Designing an antibody against glutathione S-transferase

The target is glutathione S-transferase from the BOP clade: MSSSSTSGSAEPAAAVRVLGSWTSPFVMRVVVALKLKGVEEYELLQETRGKKSELLLRSNPVHKKIPVLLHHGKPLAESLIIVEYIDEVWPASDGAPAILPRDPYCRAVERFWAQYIDDKFPRGTRVLRGTVAGEEPWLKCPPL

The starting antibody Fv, with heavy and light chains each numbered sequentially: VH: QVQLQESGAEVMKPGASVKISCKATGYISNNRVIEWMKQRPGGGLEYIGEISINSGYTYYNEKFKGKATFTADTSSNTAYMQLSSLTSEDSAVYYCARLVGQRFYWGQGTTLTVSS VL: DIELTQSPATLSVTPGDSVSLSCRASQSVDNVLHWYQQKSHEPPRLLIKYANQLESGIPSRFSGSGSGTDFTLSINSVETEDFGMYFCGQRLVAPFTFGGGTKLEIK

Predicted starting complex, target first:
Amino acid sequence: MSSSSTSGSAEPAAAVRVLGSWTSPFVMRVVVALKLKGVEEYELLQETRGKKSELLLRSNPVHKKIPVLLHHGKPLAESLIIVEYIDEVWPASDGAPAILPRDPYCRAVERFWAQYIDDKFPRGTRVLRGTVAGEEPWLKCPPL
Amino acid sequence: QVQLQESGAEVMKPGASVKISCKATGYISNNRVIEWMKQRPGGGLEYIGEISINSGYTYYNEKFKGKATFTADTSSNTAYMQLSSLTSEDSAVYYCARLVGQRFYWGQGTTLTVSS
Amino acid sequence: DIELTQSPATLSVTPGDSVSLSCRASQSVDNVLHWYQQKSHEPPRLLIKYANQLESGIPSRFSGSGSGTDFTLSINSVETEDFGMYFCGQRLVAPFTFGGGTKLEIK
Repeated sequence: MSSSSTSGSAEPAAAVRVLGSWTSPFVMRVVVALKLKGVEEYELLQETRGKKSELLLRSNPVHKKIPVLLHHGKPLAESLIIVEYIDEVWPASDGAPAILPRDPYCRAVERFWAQYIDDKFPRGTRVLRGTVAGEEPWLKCPPL
Repeated sequence: QVQLQESGAEVMKPGASVKISCKATGYISNNRVIEWMKQRPGGGLEYIGEISINSGYTYYNEKFKGKATFTADTSSNTAYMQLSSLTSEDSAVYYCARLVGQRFYWGQGTTLTVSS
Repeated sequence: DIELTQSPATLSVTPGDSVSLSCRASQSVDNVLHWYQQKSHEPPRLLIKYANQLESGIPSRFSGSGSGTDFTLSINSVETEDFGMYFCGQRLVAPFTFGGGTKLEIK
């Protein structure tokens, strides 16, 4: 098959694959999202510390970082973006809860705090400090 | 406990079609993918392709397009592979397999014999 | 498709010998190469994943090495239950492919 650009790489397996490392908190964010959705049939492709695989460089050429989600062979980078994708692909159902709230405002507020935590707590020392809500009281999902 | 149960051995004539089943039991997943492999006597394994039981998404190794067709029954957690226009080259053991929790589980294999 | 070439095709040894089996890929598979054992009338069993990671429950006499295109499965002090077929398989690029196998048999 000589179709160019995209279909030239045969669509990969239906399996969900994650380029990552068990020691990365960003990768664990993706893994936890998959587990919350009951998606246990995924393959974690281990990246070696200090050496980036050819697949990683091909799948995330801009930032060259893990995690990368490969779904139907299409790569997606950035852990928070990946989590939102997972939330949309496997929407809330019996025993598979929504990760982000459905209300647009609450959804935006949740995304704000996730980005804030990433900005303020780089490198795996992340603490989602819902219990420290008092430190950030001015932006909340008020209707509730 | 994850288990894969394949249908029993088949003896078929050239030109016929056969449908092999693979029932998954154990952990229920929202992305139940069944992979299929072929192994001829004394030979290595060949990856045929895969199907997601949940979504119906399929991938076929180009070598097997037109030979193998995957279907699934979500309610019974069963994947099917139909092999068409059988020839002696299709005589093999066919395995289904499933990845769960970073572990790979195999069915017991279905032996297909095509003889004239 | 990525071809995996295994050598030797057959390896005849006495229990207690140490052996090495080779798998060569036609292009780099990074470390996404796995080793399987298969005994007569059984499905394959995963031994080593990602070139060098021993699967849970597999004896420590099995080990793997290599990356890129050249990989080795080593069995230190072969035991009688180790005789059978050994395959390598790559899962970096679909279609996933397997080597032709090495038969480990008693001398």

All structures and binding effects here are computed rather than measured, and they may be mistaken.

We begin with heavy S29P+N30D+Y57D, and predicted affinity decreases sharply. In the starting design, heavy Ser29 and Asn30 in CDR-H1 hydrogen-bond to the target backbone around Lys37 and Gly38, while Tyr57 rests on target Ala14 and His72. The variant has no reliable pose. Proline may distort the loop, and the aspartates add negative charge facing an acidic surface, but we cannot separate these effects.

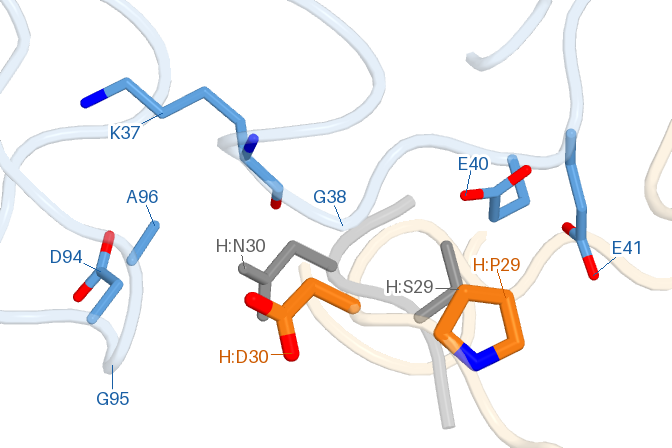
Heavy S29P and N30D near target Lys37, Gly38, Glu40 and Glu41, with old side chains gray, new ones orange and target residues blue. Only one of the repeated predictions is pictured each time, with dashes for its possible hydrogen bonds; the text follows the consensus of the predictions, so the two can differ.

Heavy R32L is expected to enhance affinity, and it gives us a new incumbent. Arg32 lies against target Glu41 and bonds to it through its own backbone, whereas leucine hardly reaches it. Neighboring heavy Asn31, however, gains packing on Glu41 and a bond to the Glu40 backbone. Other contacts disappear, so a better-seated loop is only a tentative explanation.

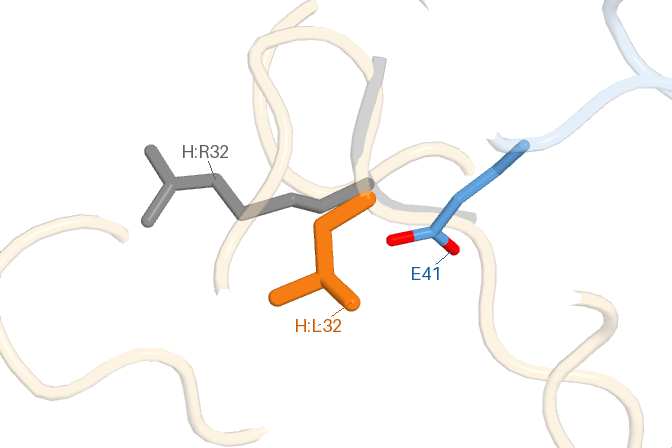
Heavy R32L beside target Glu41.

Heavy S29Y+L32R is predicted to weaken binding. Ser29, which now hydrogen-bonds to target Glu41, gives way to a ring lying on Glu40. The restored arginine only grazes Glu41, and heavy Asn31 loses its recent gains, which fits the idea that Leu32 helps position its neighbor.

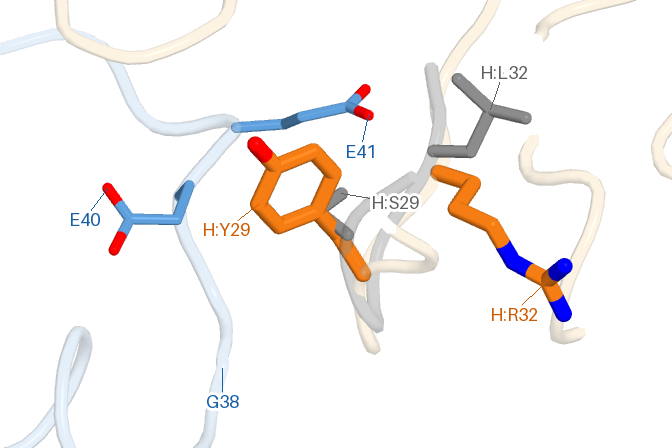
Heavy S29Y and L32R with target Gly38, Glu40 and Glu41.

With heavy N31F+Y57H and light R91N, predicted affinity decreases greatly. In the incumbent, heavy Asn31 bonds to the backbone of target Glu40 and Glu41, heavy Tyr57 touches His72, and light Arg91 forms a salt bridge with Glu43. No dependable pose emerges, though phenylalanine cannot make an amide's hydrogen bonds, nor asparagine a salt bridge.

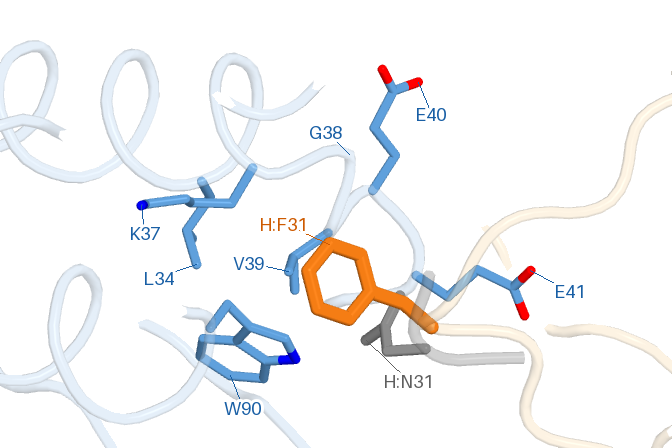
Heavy N31F, overlaid on the earlier pose, near target Val39, Glu40, Glu41 and Trp90.

Heavy L99I+G101L leaves predicted affinity essentially unchanged, so the incumbent stays. In CDR-H3, isoleucine sits against target Glu43 just as leucine does. Leu101 adds packing and a backbone bond to Glu40, which glycine scarcely touches, yet these extra contacts bring no clear benefit.

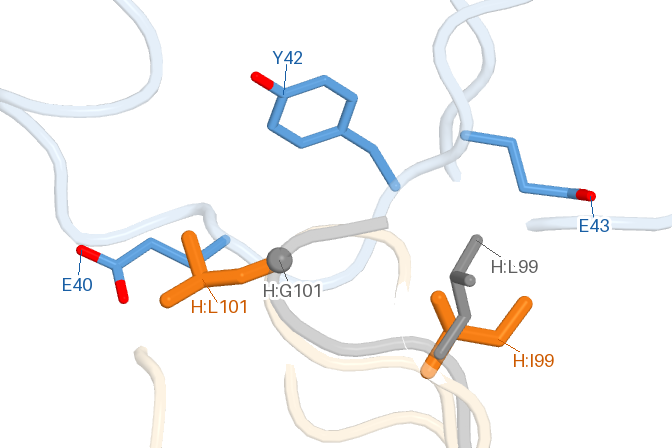
Heavy L99I and G101L with target Glu40, Tyr42 and Glu43.

Heavy R98K with light D30E+R91H is expected to reduce affinity severely. The incumbent pairs heavy Arg98 with target Glu41 and light Arg91 with Glu43, while light Asp30 touches Ser53. The variant cannot be placed with confidence. Lysine keeps the charge but lacks arginine's broad bonding group, and histidine is shorter and mostly neutral, so both salt bridges may suffer.

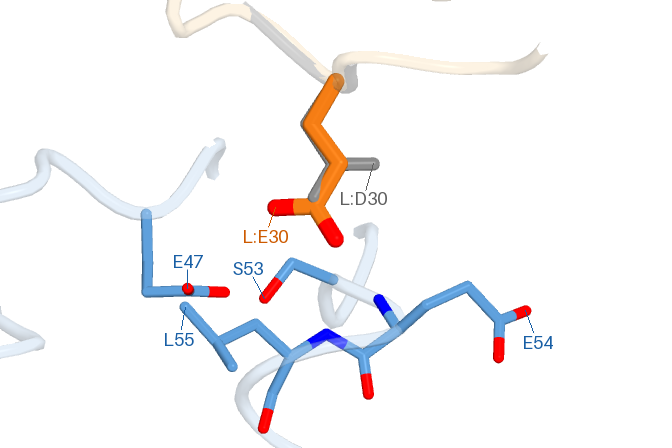
Light D30E, overlaid on the earlier pose, near target Ser53, Glu54 and Leu55.

For heavy V100L+G101K with light V93E, predicted affinity increases, and all three replacements join the incumbent. Leu100 extends valine's packing from target Glu41 to Glu40 as well. Lys101 makes the contacts we saw with leucine there, plus a salt bridge to Glu40. Light Glu93 pairs with target Arg58, where valine had no lasting contact. Complementary charge is a plausible reason, though no replacement is tested alone.

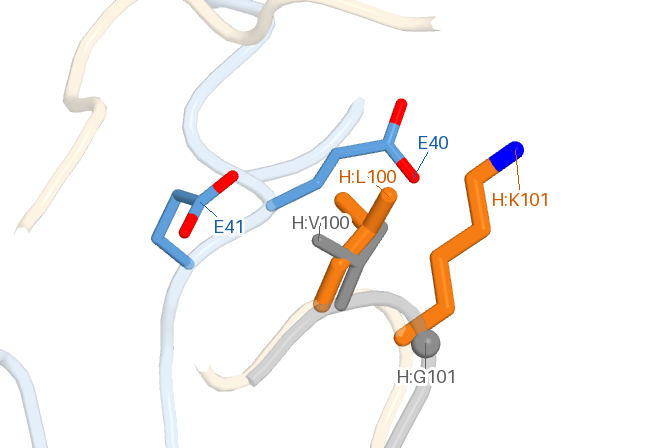
Heavy V100L and G101K against target Glu40 and Glu41.

Heavy Y59H+R98E is predicted to weaken binding drastically. Where Tyr59 only packs on target Ala13, histidine adds bonds to the backbone of Glu11 and Pro12. But Glu98 turns the salt bridge with target Glu41 into a meeting of two negative charges, and that repulsion is the likelier cause.

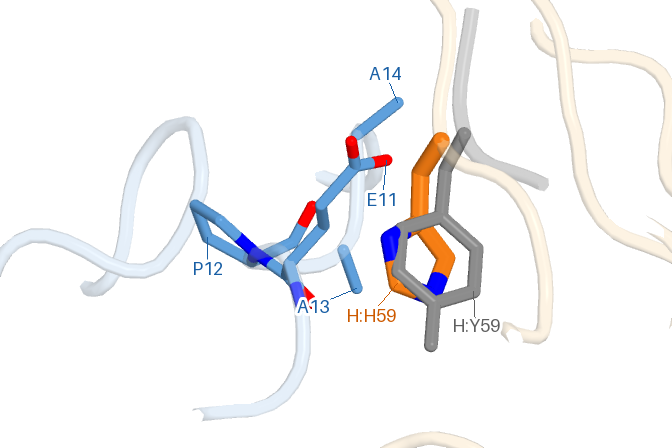
Heavy Y59H beside target Glu11, Pro12, Ala13 and Ala14.

Next, heavy I53V+S55D is expected to enhance affinity, and we carry both forward. Neither original CDR-H2 residue holds a steady contact with the target, and Val53 makes none either. Asp55 hydrogen-bonds to target His72, a natural partner for a carboxylate. That bond may explain the gain, although an indirect effect of valine remains possible.

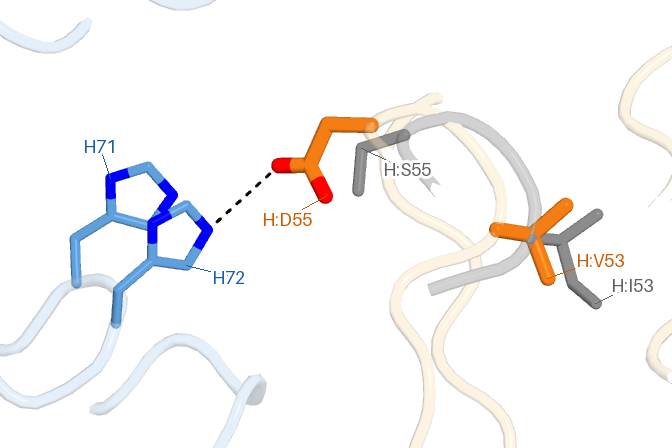
Heavy I53V and S55D near target His71 and His72.

Heavy Y27M with light V32N+A94G is predicted to strengthen binding and becomes the incumbent. Met27 keeps tyrosine's packing on target Glu40 but loses its hydrogen bond, and light Asn32 largely gives up valine's contact with Leu45. Light Gly94, however, forms a backbone bond with target Ala10, where alanine only brushed Ala13, and heavy Tyr59 gains a bond to Ser9. Removing the methyl group may let the target's N-terminal loop settle closer.

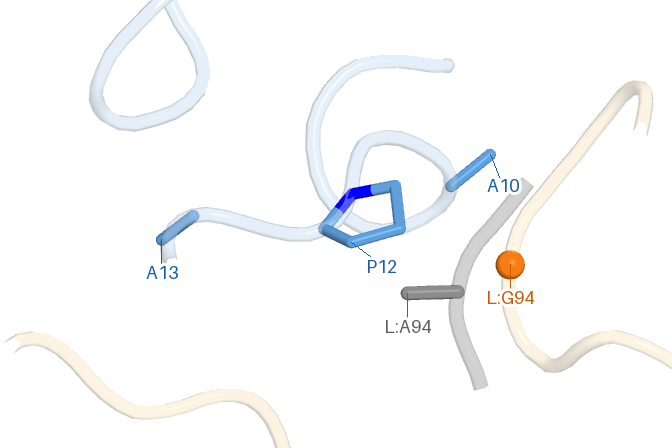
Light A94G with target Ala10, Pro12 and Ala13.

Predicted affinity decreases with heavy N31F+E50L+Y57S. Phe31 packs more widely, reaching target Val16 and Trp90, but forfeits asparagine's backbone bonds to Glu40 and Glu41. Leu50 loses glutamate's bond to the Ala15 backbone, and Ser57 is too small to cover Ala13 and His72. The bond from heavy Asp55 to His72 also goes. Added hydrophobic contact apparently cannot repay these losses.

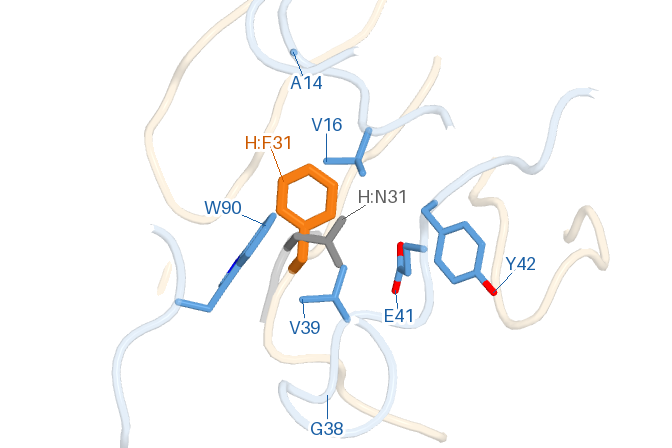
Heavy N31F among target Val16, Val39, Glu41 and Trp90.

Heavy Y59S+L99F is expected to reduce affinity. Serine trades tyrosine's bond to the target Ser9 backbone for bonds to Glu11 and Ala13, while Phe99 keeps leucine's packing on Glu43 and adds Tyr42. The contacts do not clearly explain the decline, although tyrosine's longer reach may matter.

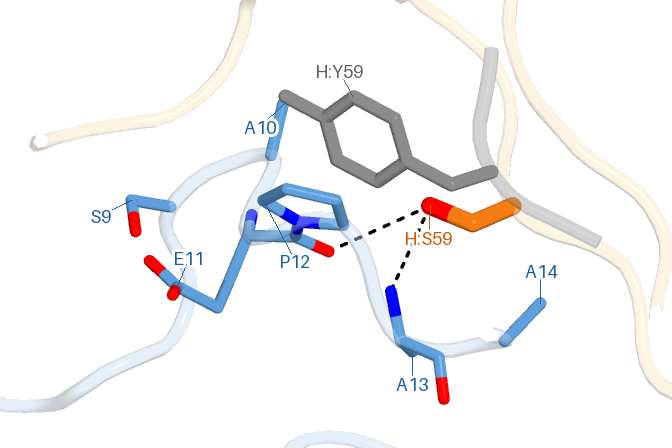
Heavy Y59S along target Ser9 through Ala14.

With heavy M27Y and light F96Y, predicted affinity increases, and the incumbent takes both. Tyr27 recovers the hydrogen bond to target Glu40 that methionine cannot offer, suggesting that the earlier gain came from the light-chain replacements accompanying Met27. Light Tyr96 keeps phenylalanine's contact with Pro12 but loses Arg17, so its contribution is unclear.

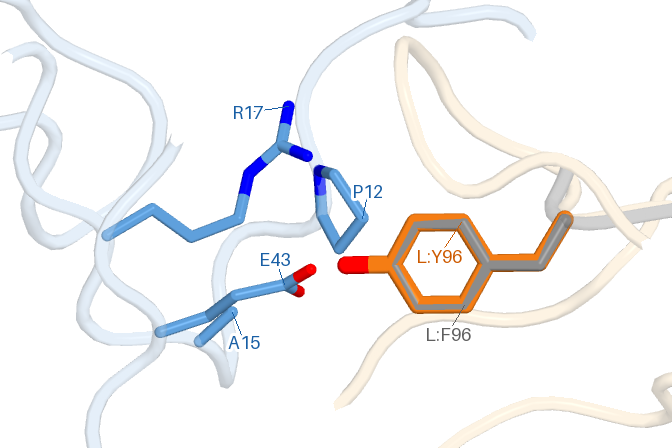
Light F96Y near target Pro12, Ala15, Arg17 and Glu43.

Heavy Y57N with light Y50N is predicted to weaken binding. Heavy Asn57 still touches target His72 but leaves Ala13 and Ala14. Light Tyr50 bonds to Glu43 and the Leu44 backbone and lies across Leu45 and Gln46, whereas asparagine merely skims Gln46. Both sites probably need the ring's length and surface.

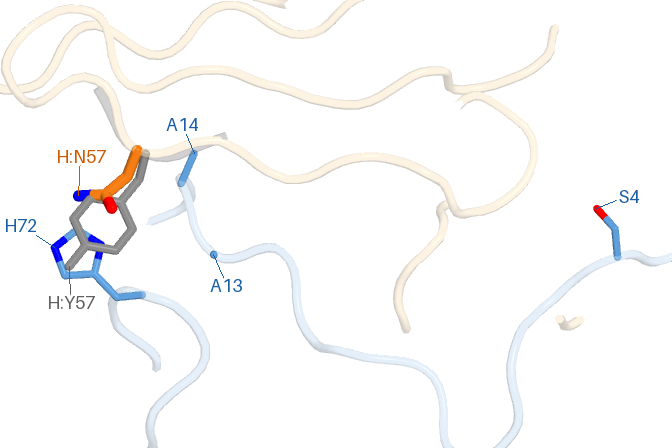
Heavy Y57N with target Ala13, Ala14 and His72.

Heavy S52Y+L99T+K101I is expected to reduce affinity substantially. Tyr52 touches target Ala14 as serine does, but Thr99 loses leucine's hold on Glu43, and Ile101 gives up lysine's packing and backbone bond at Glu40. Hydrogen bonds from heavy Asn31, Val33 and Glu50 vanish too, suggesting a disturbance across the heavy-chain loops.

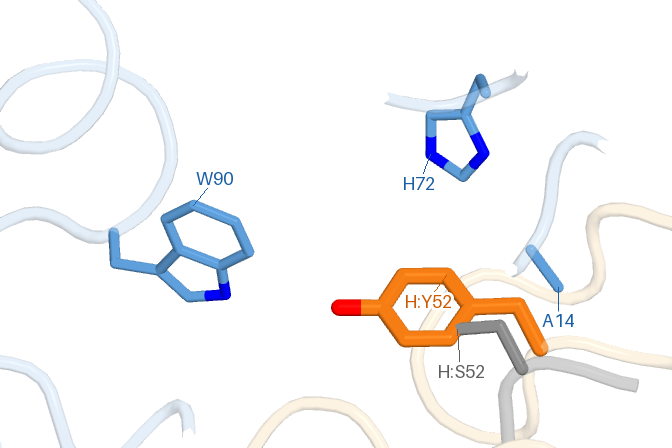
Heavy S52Y near target Ala14, His72 and Trp90.

The best design overall is therefore the incumbent produced by heavy M27Y with light F96Y, and its predicted affinity is far above the starting design's. It carries heavy R32L+I53V+S55D+V100L+G101K and light V32N+V93E+A94G+F96Y.

Its sequence is: VH: QVQLQESGAEVMKPGASVKISCKATGYISNNLVIEWMKQRPGGGLEYIGEISVNDGYTYYNEKFKGKATFTADTSSNTAYMQLSSLTSEDSAVYYCARLLKQRFYWGQGTTLTVSS VL: DIELTQSPATLSVTPGDSVSLSCRASQSVDNNLHWYQQKSHEPPRLLIKYANQLESGIPSRFSGSGSGTDFTLSINSVETEDFGMYFCGQRLEGPYTFGGGTKLEIK

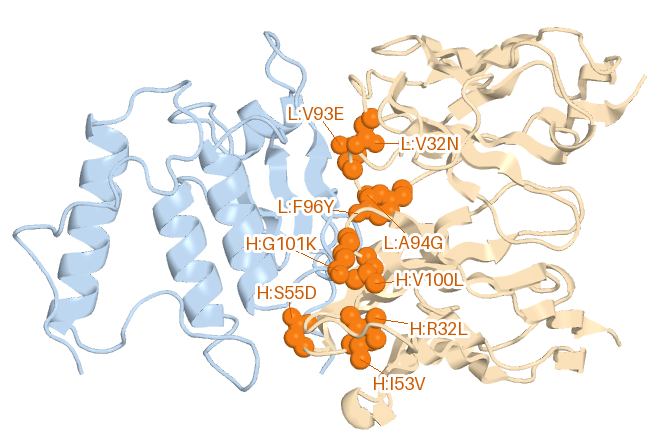
The final complex, with the target pale blue, the binder pale orange and side chains that differ from the start as orange spheres.

So what does this target want? The predictions favor a binder built around its acidic stretch of Glu40, Glu41 and Glu43. Arginines at heavy 98 and light 91 supply salt bridges, while small polar residues at heavy 29 to 31 and tyrosines at heavy 27 and light 50 supply hydrogen bonds. Aliphatic residues suit heavy 99 and 100, and leucine is preferred to arginine at heavy 32. Lysine is favored at heavy 101, although in the final model it has no salt bridge to Glu40 and sits near the like-charged target Lys35.

Around that center, the predictions favor acids at heavy 55 and light 93, facing target His72 and Arg58. Along the target's N-terminal loop they favor glutamate at heavy 50, tyrosines at heavy 57 and 59, and glycine at light 94. They disfavor negative charge beside Glu41, shrinking the contact tyrosines, and trading backbone hydrogen bonds for hydrophobic bulk. Most of these preferences come from replacements made together, so they are firmer for the combinations than for any single position.